# Mutations in a minibinder against the mRNA interferase RelE

The target was the mRNA interferase RelE from Chlamydiota.

Target sequence: MTKKYKIEFNKKCLKDLKKIPPVFRNQIQEKVGQLAGNPRLEGFKKLQGSKKIPLYRVRCGDYRIVYVVNDDVLLILILEIGHRSTIYRNF

Starting binder sequence: QEKEDKKLFEKLIKIMLNGDRKTIVKLLKDPKNSKVLKKMYEKSPKAAQKLFLVLKSFMKNGYHDLAHFVAERYMAGDDNYYQ

In silico complex, binder last:
């Protein structure tokens, strides 16, 4: 039996998903479900940083899912879901 | 120097886990704190685990912008977050 990761969403991601057209929203939700079984899906990119708590990005069409993986506790934090044209600046 | 960085890092972690939003924002905007957080995250597996707990805490408390800030500035380096 393969490892199963728990998925926790940043609450903003749930609100953002409602704004995404249904076809793409469904594809994103499927991709997130796949991450629970394999946090390193085809097409993932490891962003720079610690090897122990890696930050990853996967593509889903024109959308990106940014997430953090903790293999020690089998937990994935979904931090952001957004269109590739989105620029996120400081708060 | 390493002992000083570790002491500051542990203090910063406690503040981020226990403090209110205004205190955390002030902490994160201080360049001295930012430098220590990034250095410890990159060099120390134990520190990386503590920053993970901070991210989880921010998400639970609804501080989604602070979670994004920490991930972008201290974990992603210079990479475009959405590219």
């Amino acid at each position: 039996m393969t490892k199963k990761y728990k998925i926790e969403f940043n609450k903003k991601c749930l609100k953002d998903l409602k704004k995404i057209p249904p076809v793409f929203r469904n594809q994103i939700q499927e991709k997130v479900g796949q991450l629970a079984g394999n946090p390193r899906l085809e097409g993932f990119k490891k962003l720079q940083g610690s090897k122990k708590i890696p930050l990853y990005r996967v593509r889903c069409g024109d959308y990106r899912i940014v997430y953090v993986v903790n293999d020690d506790v089998l937990l994935i934090l979904i931090l952001e879901i957004g269109h590739r044209s989105t620029i996120y600046r400081n708060f | 120097q390493e002992k000083e960085d570790k002491k500051l890092f542990e203090k910063l972690i406690k503040i981020m886990l226990n403090g209110d939003r205004k205190t955390i924002v002030k902490l994160l905007k201080d360049p001295k704190n930012s430098k220590v957080l990034k250095k410890m995250y990159e060099k120390s597996p134990k520190a990386a685990q503590k920053l993970f707990l901070v991210l989880k805490s921010f998400m639970k408390n609804g501080y989604h912008d602070l979670a994004h800030f920490v991930a972008e500035r201290y974990m992603a380096g210079d990479d475009n977050y959405y590219q």

Every structure and every change in binding described here came from computation rather than measurement.

## Binder helices 2 to 4

Round 1 tested F52->L in binder helix 4, where the phenylalanine lay against target I53, V68, N70, L75 and L77. What this did to predicted binding was weaken it greatly relative to the starting design, which remained the incumbent. No reliable bound arrangement emerged. Leucine is hydrophobic but smaller, and probably could not cover this broad, mostly nonpolar patch.

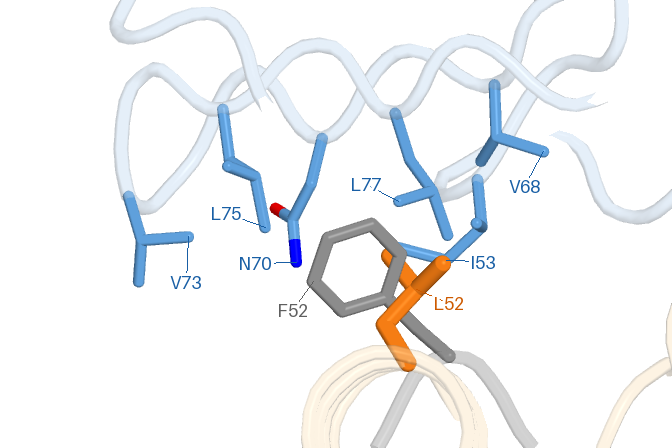
Binder F52->L beside target I53, V68, N70, L75 and L77, with the old side chain in gray, the new one in orange and target residues in blue. These views use one predicted model apiece and draw its polar contacts as dashes; some don't hold up in repeat predictions, and the text doesn't count them.

Round 2 made Y41->D in binder helix 3. The tyrosine had touched target G49 and S50 and hydrogen-bonded to the backbone of I53. With aspartate there, predicted affinity fell, and the mutation was dropped. The variant could not be placed on the target with confidence. A short carboxylate would presumably lose both the ring's surface and its reach to that backbone.

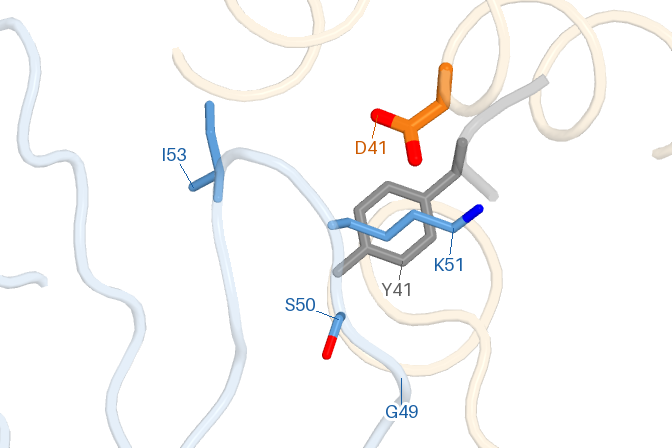
Binder Y41->D with target G49, S50, K51 and I53.

Round 3 introduced M59->R in helix 4, replacing a methionine that rested on target F9, N10 and L77. The computed outcome was a strongly destabilized complex, and the incumbent stood. Again the binder found no dependable position. The likely cost was forcing a bulky, charged group into a site suited to a flexible nonpolar chain.

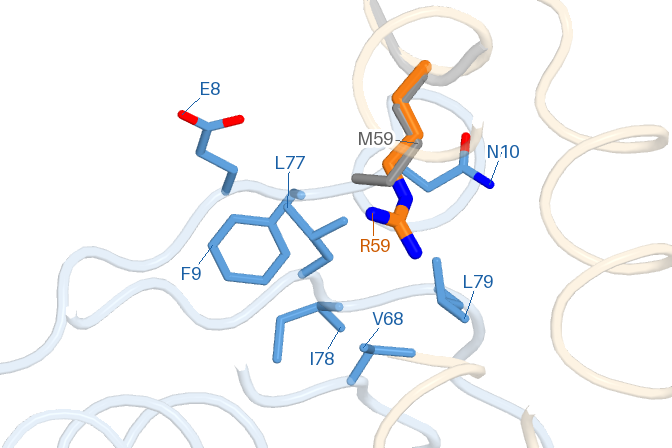
Binder M59->R, laid onto the earlier design's pose, with target E8, F9, N10, L77 and L79.

In round 4 the binder was altered by V25->E in helix 2, where valine touched the target's C-terminal F91. Its modelled grip was thereby tightened, and this variant became the incumbent. Glutamate still touched F91, while binder D79 lost contact with target L47. These contacts did not explain the gain, although added negative charge might suit a target rich in lysine and arginine.

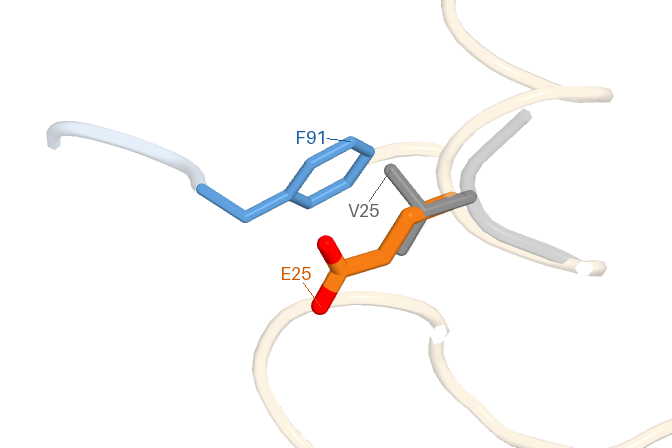
Binder V25->E with target F91.

Round 5 examined K56->H in helix 4. The lysine formed a salt bridge with target E8 and leaned on L75. The mutation left predicted binding about as it was and was not kept. Histidine hydrogen-bonded to E8 and lay against E8, L75 and L77, which apparently made up for the lost ion pair.

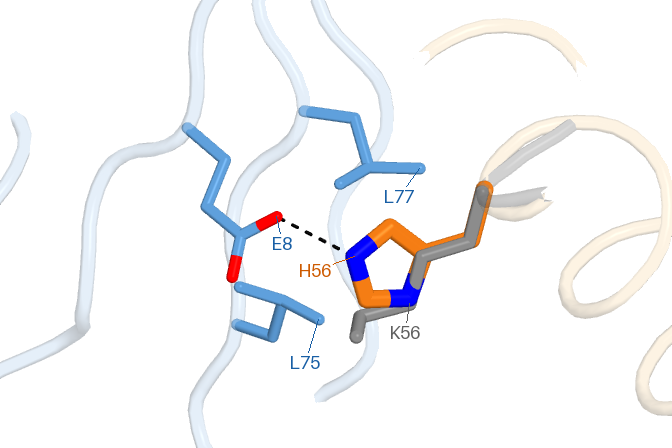
Binder K56->H with target E8, L75 and L77.

## The target's N10 region and neighboring surfaces

Round 6 placed H64->D in binder helix 5. The histidine touched target K12, and its backbone hydrogen-bonded to N10. Once the binder carried aspartate, its predicted affinity rose, and the incumbent became V25->E + H64->D. D64 kept the bond to N10, nestled against N10 and K11, and added a hydrogen bond to the K11 backbone. Binder K56 also reached target L77. A small acidic side chain plausibly suited both the available backbone NH and the nearby lysines.

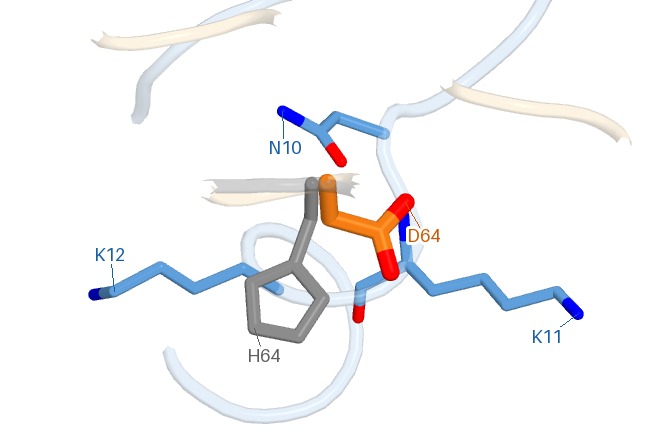
Binder H64->D with target N10, K11 and K12.

Round 7 returned to helix 4 with F52->I, replacing the ring that spanned target I53, V68, N70, L75 and L77. The modelled complex was severely destabilized, so phenylalanine stayed. No trustworthy binding mode was found. Like leucine, isoleucine offered hydrophobicity without a broad flat face, suggesting that size and shape mattered here.

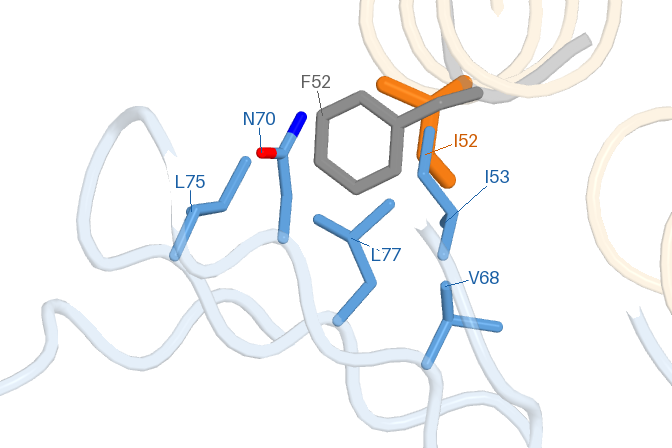
Binder F52->I with target I53, V68, N70, L75 and L77.

Round 8 altered the binder by M59->T, at a methionine now touching target E8, F9, N10 and L77. Its predicted hold loosened greatly, and the mutation was discarded. Threonine reached only N10. Binder K56 lost target L77, and binder D64 gave up its bond to N10 while gaining one to the K12 backbone. Together with the arginine result, this implied that the site needed both length and nonpolar character.

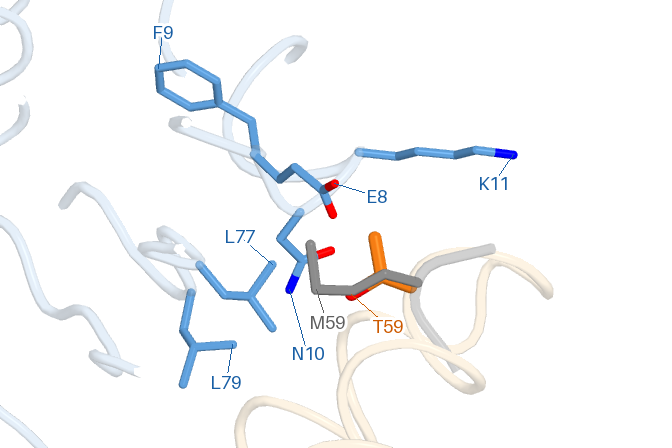
Binder M59->T with target E8, F9, N10, L77 and L79.

Round 9 tested G77->A in the binder's C-terminal loop, where glycine shared a backbone hydrogen bond with target Q48. Predicted binding was essentially unchanged, and the incumbent was retained. Alanine bonded instead to the backbone of target L47 and touched Q48, while binder E42 and N80 gained hydrogen bonds to that same loop. The binder seemed able to accommodate a methyl group without profiting from it.

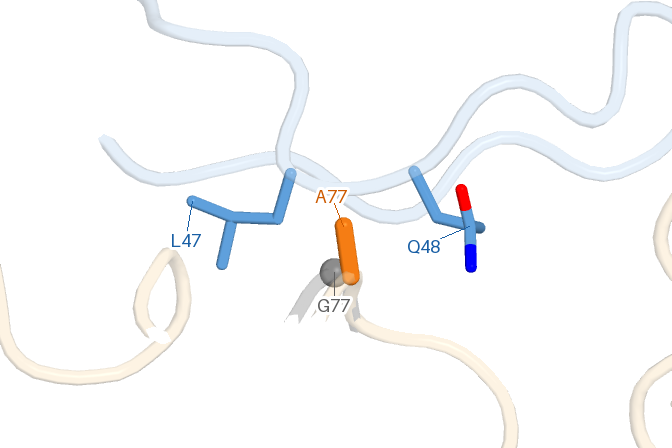
Binder G77->A with target L47 and Q48.

Round 10 made D64->Y, removing the aspartate that sat against target N10 and K11 and hydrogen-bonded to both. With tyrosine, computed affinity fell steeply, so D64 was kept. The ring touched N10 and K12 but made neither bond, and binder Y41, Y81 and Y82 lost contacts elsewhere. As with histidine, a ring appeared to suit this spot less well than a compact carboxylate.

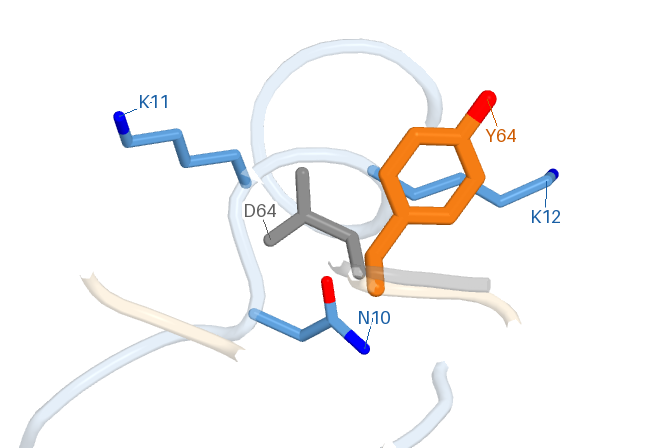
Binder D64->Y with target N10, K11 and K12.

## The target's C-terminal end and strand face

Round 11 introduced F69->I in binder helix 5, where phenylalanine lay against target N90 and F91. The predicted effect was to destabilize the complex, and the mutation was not adopted. Isoleucine touched only F91, and binder L28 lost its own contact with that residue. An aromatic ring probably supported the target's tail better than a branched aliphatic chain.

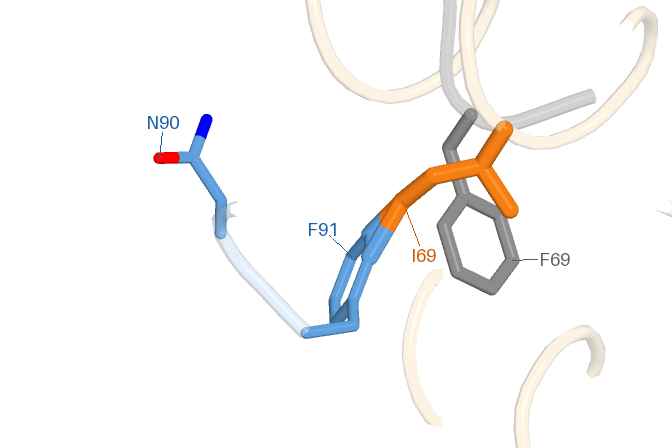
Binder F69->I with target N90 and F91.

In round 12 the binder received L66->I, also in helix 5, at a leucine touching target F91. Its modelled grip stayed much as it was, and the incumbent did not change. Isoleucine preserved the F91 contact, although binder M75 lost target V68. Either isomer seemed to supply enough nonpolar surface.

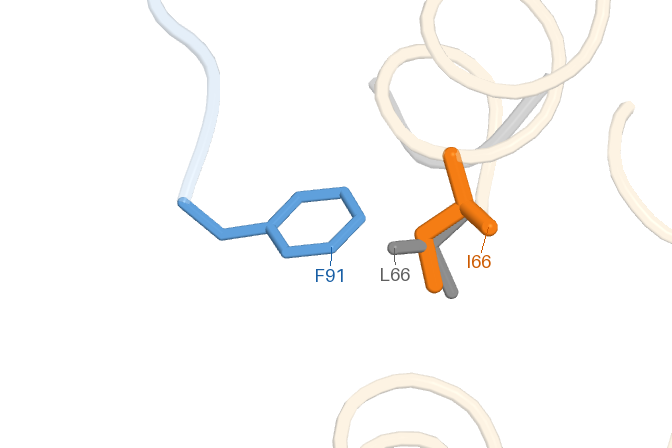
Binder L66->I with target F91.

Round 13 examined F52->V, again at the helix 4 ring covering target I53, V68, N70, L75 and L77. It weakened predicted binding drastically and was set aside. The bound geometry could not be established with confidence. Valine was the smallest of the aliphatic replacements, and their shared result pointed to a need for a large aromatic side chain.

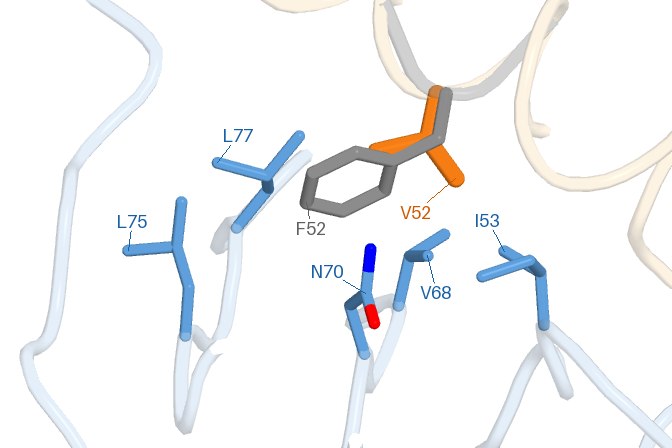
Binder F52->V, laid onto the earlier design's pose, with target I53, V68, N70, L75 and L77.

Round 14 placed H68->Y in helix 5. The histidine touched target E80 and Y88 and hydrogen-bonded to E80. When the binder carried tyrosine, its expected affinity dropped sharply, so histidine remained. Tyrosine touched the same residues but made no hydrogen bond to E80, and binder Y81 lost its bond to E80 as well. The longer ring may have disrupted the polar arrangement around this glutamate.

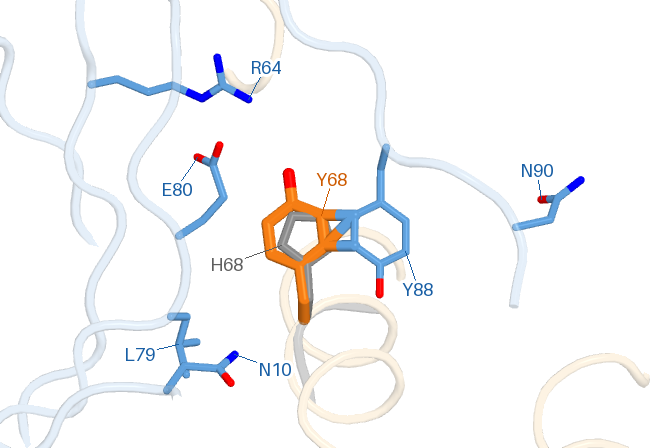
Binder H68->Y with target R64, L79, E80, Y88 and N90.

Round 15 tested E25->Y in helix 2, where glutamate touched target F91. The computed complex became less stable, and E25 was retained. Tyrosine made no lasting contact with the target, and binder L28 and K29 both lost F91. The bulky ring may have unsettled the surface holding the target's tail, and like valine it lacked glutamate's charge.

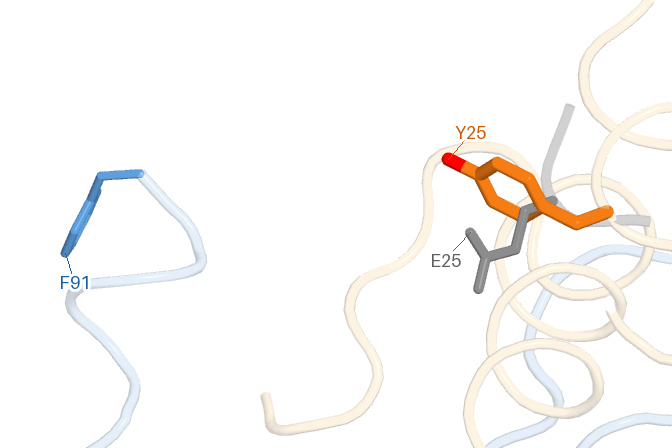
Binder E25->Y with target F91.

## Around target I53, F91 and E8

Round 16 altered the binder by A48->Y in helix 4, where alanine sat against target I53. Its predicted grip was greatly loosened, and the incumbent stood. The variant had no well-defined placement on the target. The methyl group probably marked a point of close approach with no room for a ring.

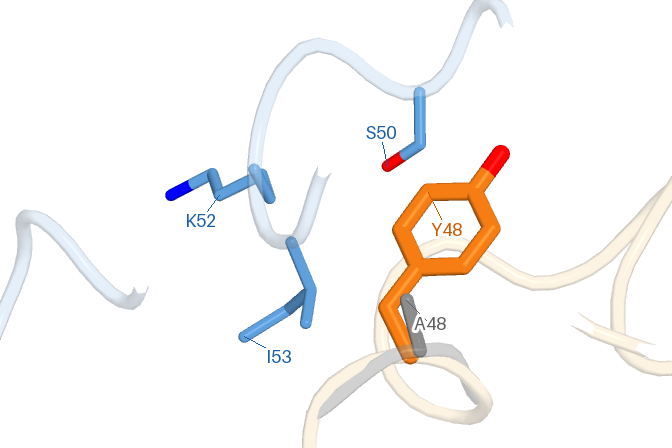
Binder A48->Y with target S50, K52 and I53.

Round 17 made M75->F in helix 5, at a methionine touching target V68. This strengthened predicted binding, and V25->E + H64->D + M75->F became the incumbent. Phenylalanine contacted both I53 and V68, and its backbone hydrogen-bonded to that of target L55. Binder L55 also reached target V68. Binder Y41 shifted its side-chain contacts from target G49, S50 and I53 to K51, which formed a salt bridge with binder E42. The ring likely filled out the hydrophobic patch shared with binder F52.

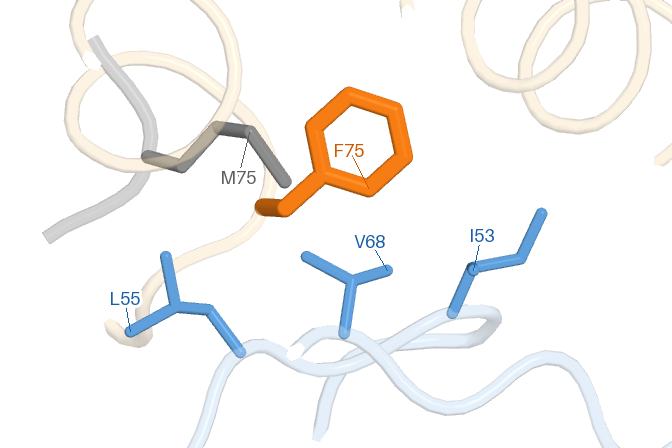
Binder M75->F with target I53, L55 and V68.

Round 18 introduced F69->Y in helix 5, where the phenylalanine now touched target F91. With the added hydroxyl, predicted affinity held roughly steady, and the mutation was not carried forward. Tyrosine maintained the F91 contact. Given the loss with isoleucine, the ring itself appeared to be the useful feature.

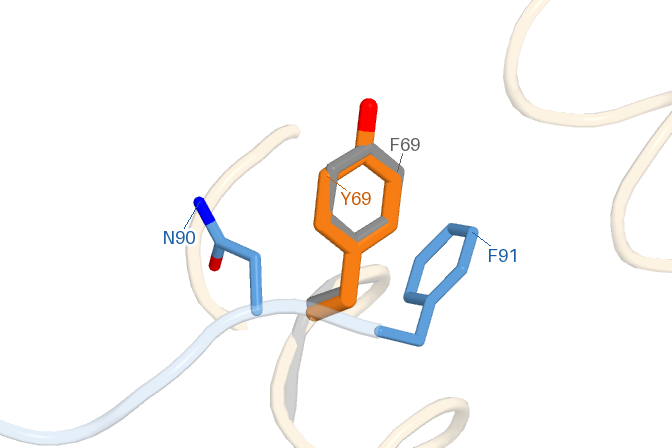
Binder F69->Y with target N90 and F91.

Round 19 examined K56->R in helix 4. In this incumbent the lysine lay along target L75 and L77 without a salt bridge. The modelled complex was about as stable as before, so lysine stayed. Arginine kept both leucine contacts and formed a salt bridge with target E8, while binder A48 lost target I53. As with histidine, the manner of engaging E8 seemed to matter little.

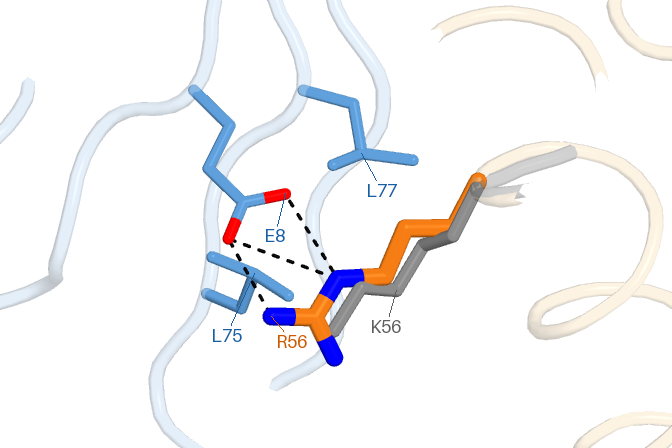
Binder K56->R with target E8, L75 and L77.

## The interface as a whole

The best design carried V25->E + H64->D + M75->F. It was predicted to bind far better than the starting design, and its interface was modelled with confidence.

Best binder sequence: QEKEDKKLFEKLIKIMLNGDRKTIEKLLKDPKNSKVLKKMYEKSPKAAQKLFLVLKSFMKNGYDDLAHFVAERYFAGDDNYYQ

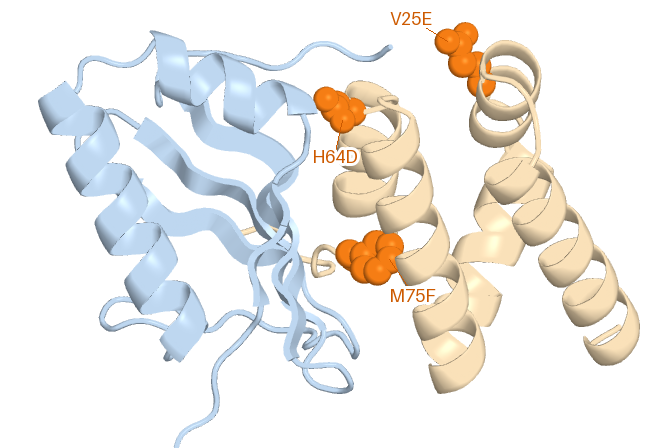
The whole final complex, with the target in pale blue, the binder in pale orange and the side chains that differ from the start as orange spheres.

The predictions favored a hydrophobic center over target I53, V68, L75 and L77, covered by phenylalanines at binder positions 52 and 75. Beside it, they favored a long nonpolar methionine at binder 59, reaching target F9, L77 and L79, and a small residue at binder 48 against target I53. Smaller aliphatic residues at 52, arginine or threonine at 59, and tyrosine at 48 all carried large predicted penalties.

At the edges, the predictions favored aspartate at binder 64 beside target N10 to K12, histidine at 68 against target E80, and tyrosine over aspartate at 41 for reaching the target I53 backbone. Around target F91, they favored an aromatic ring at binder 69 and glutamate at 25, with either leucine or isoleucine at 66. Binder 56 accepted lysine, histidine or arginine, and 77 accepted glycine or alanine. Added bulk was favored at 75, within the hydrophobic center, whereas the predictions argued against tyrosine at 25, 64 and 68.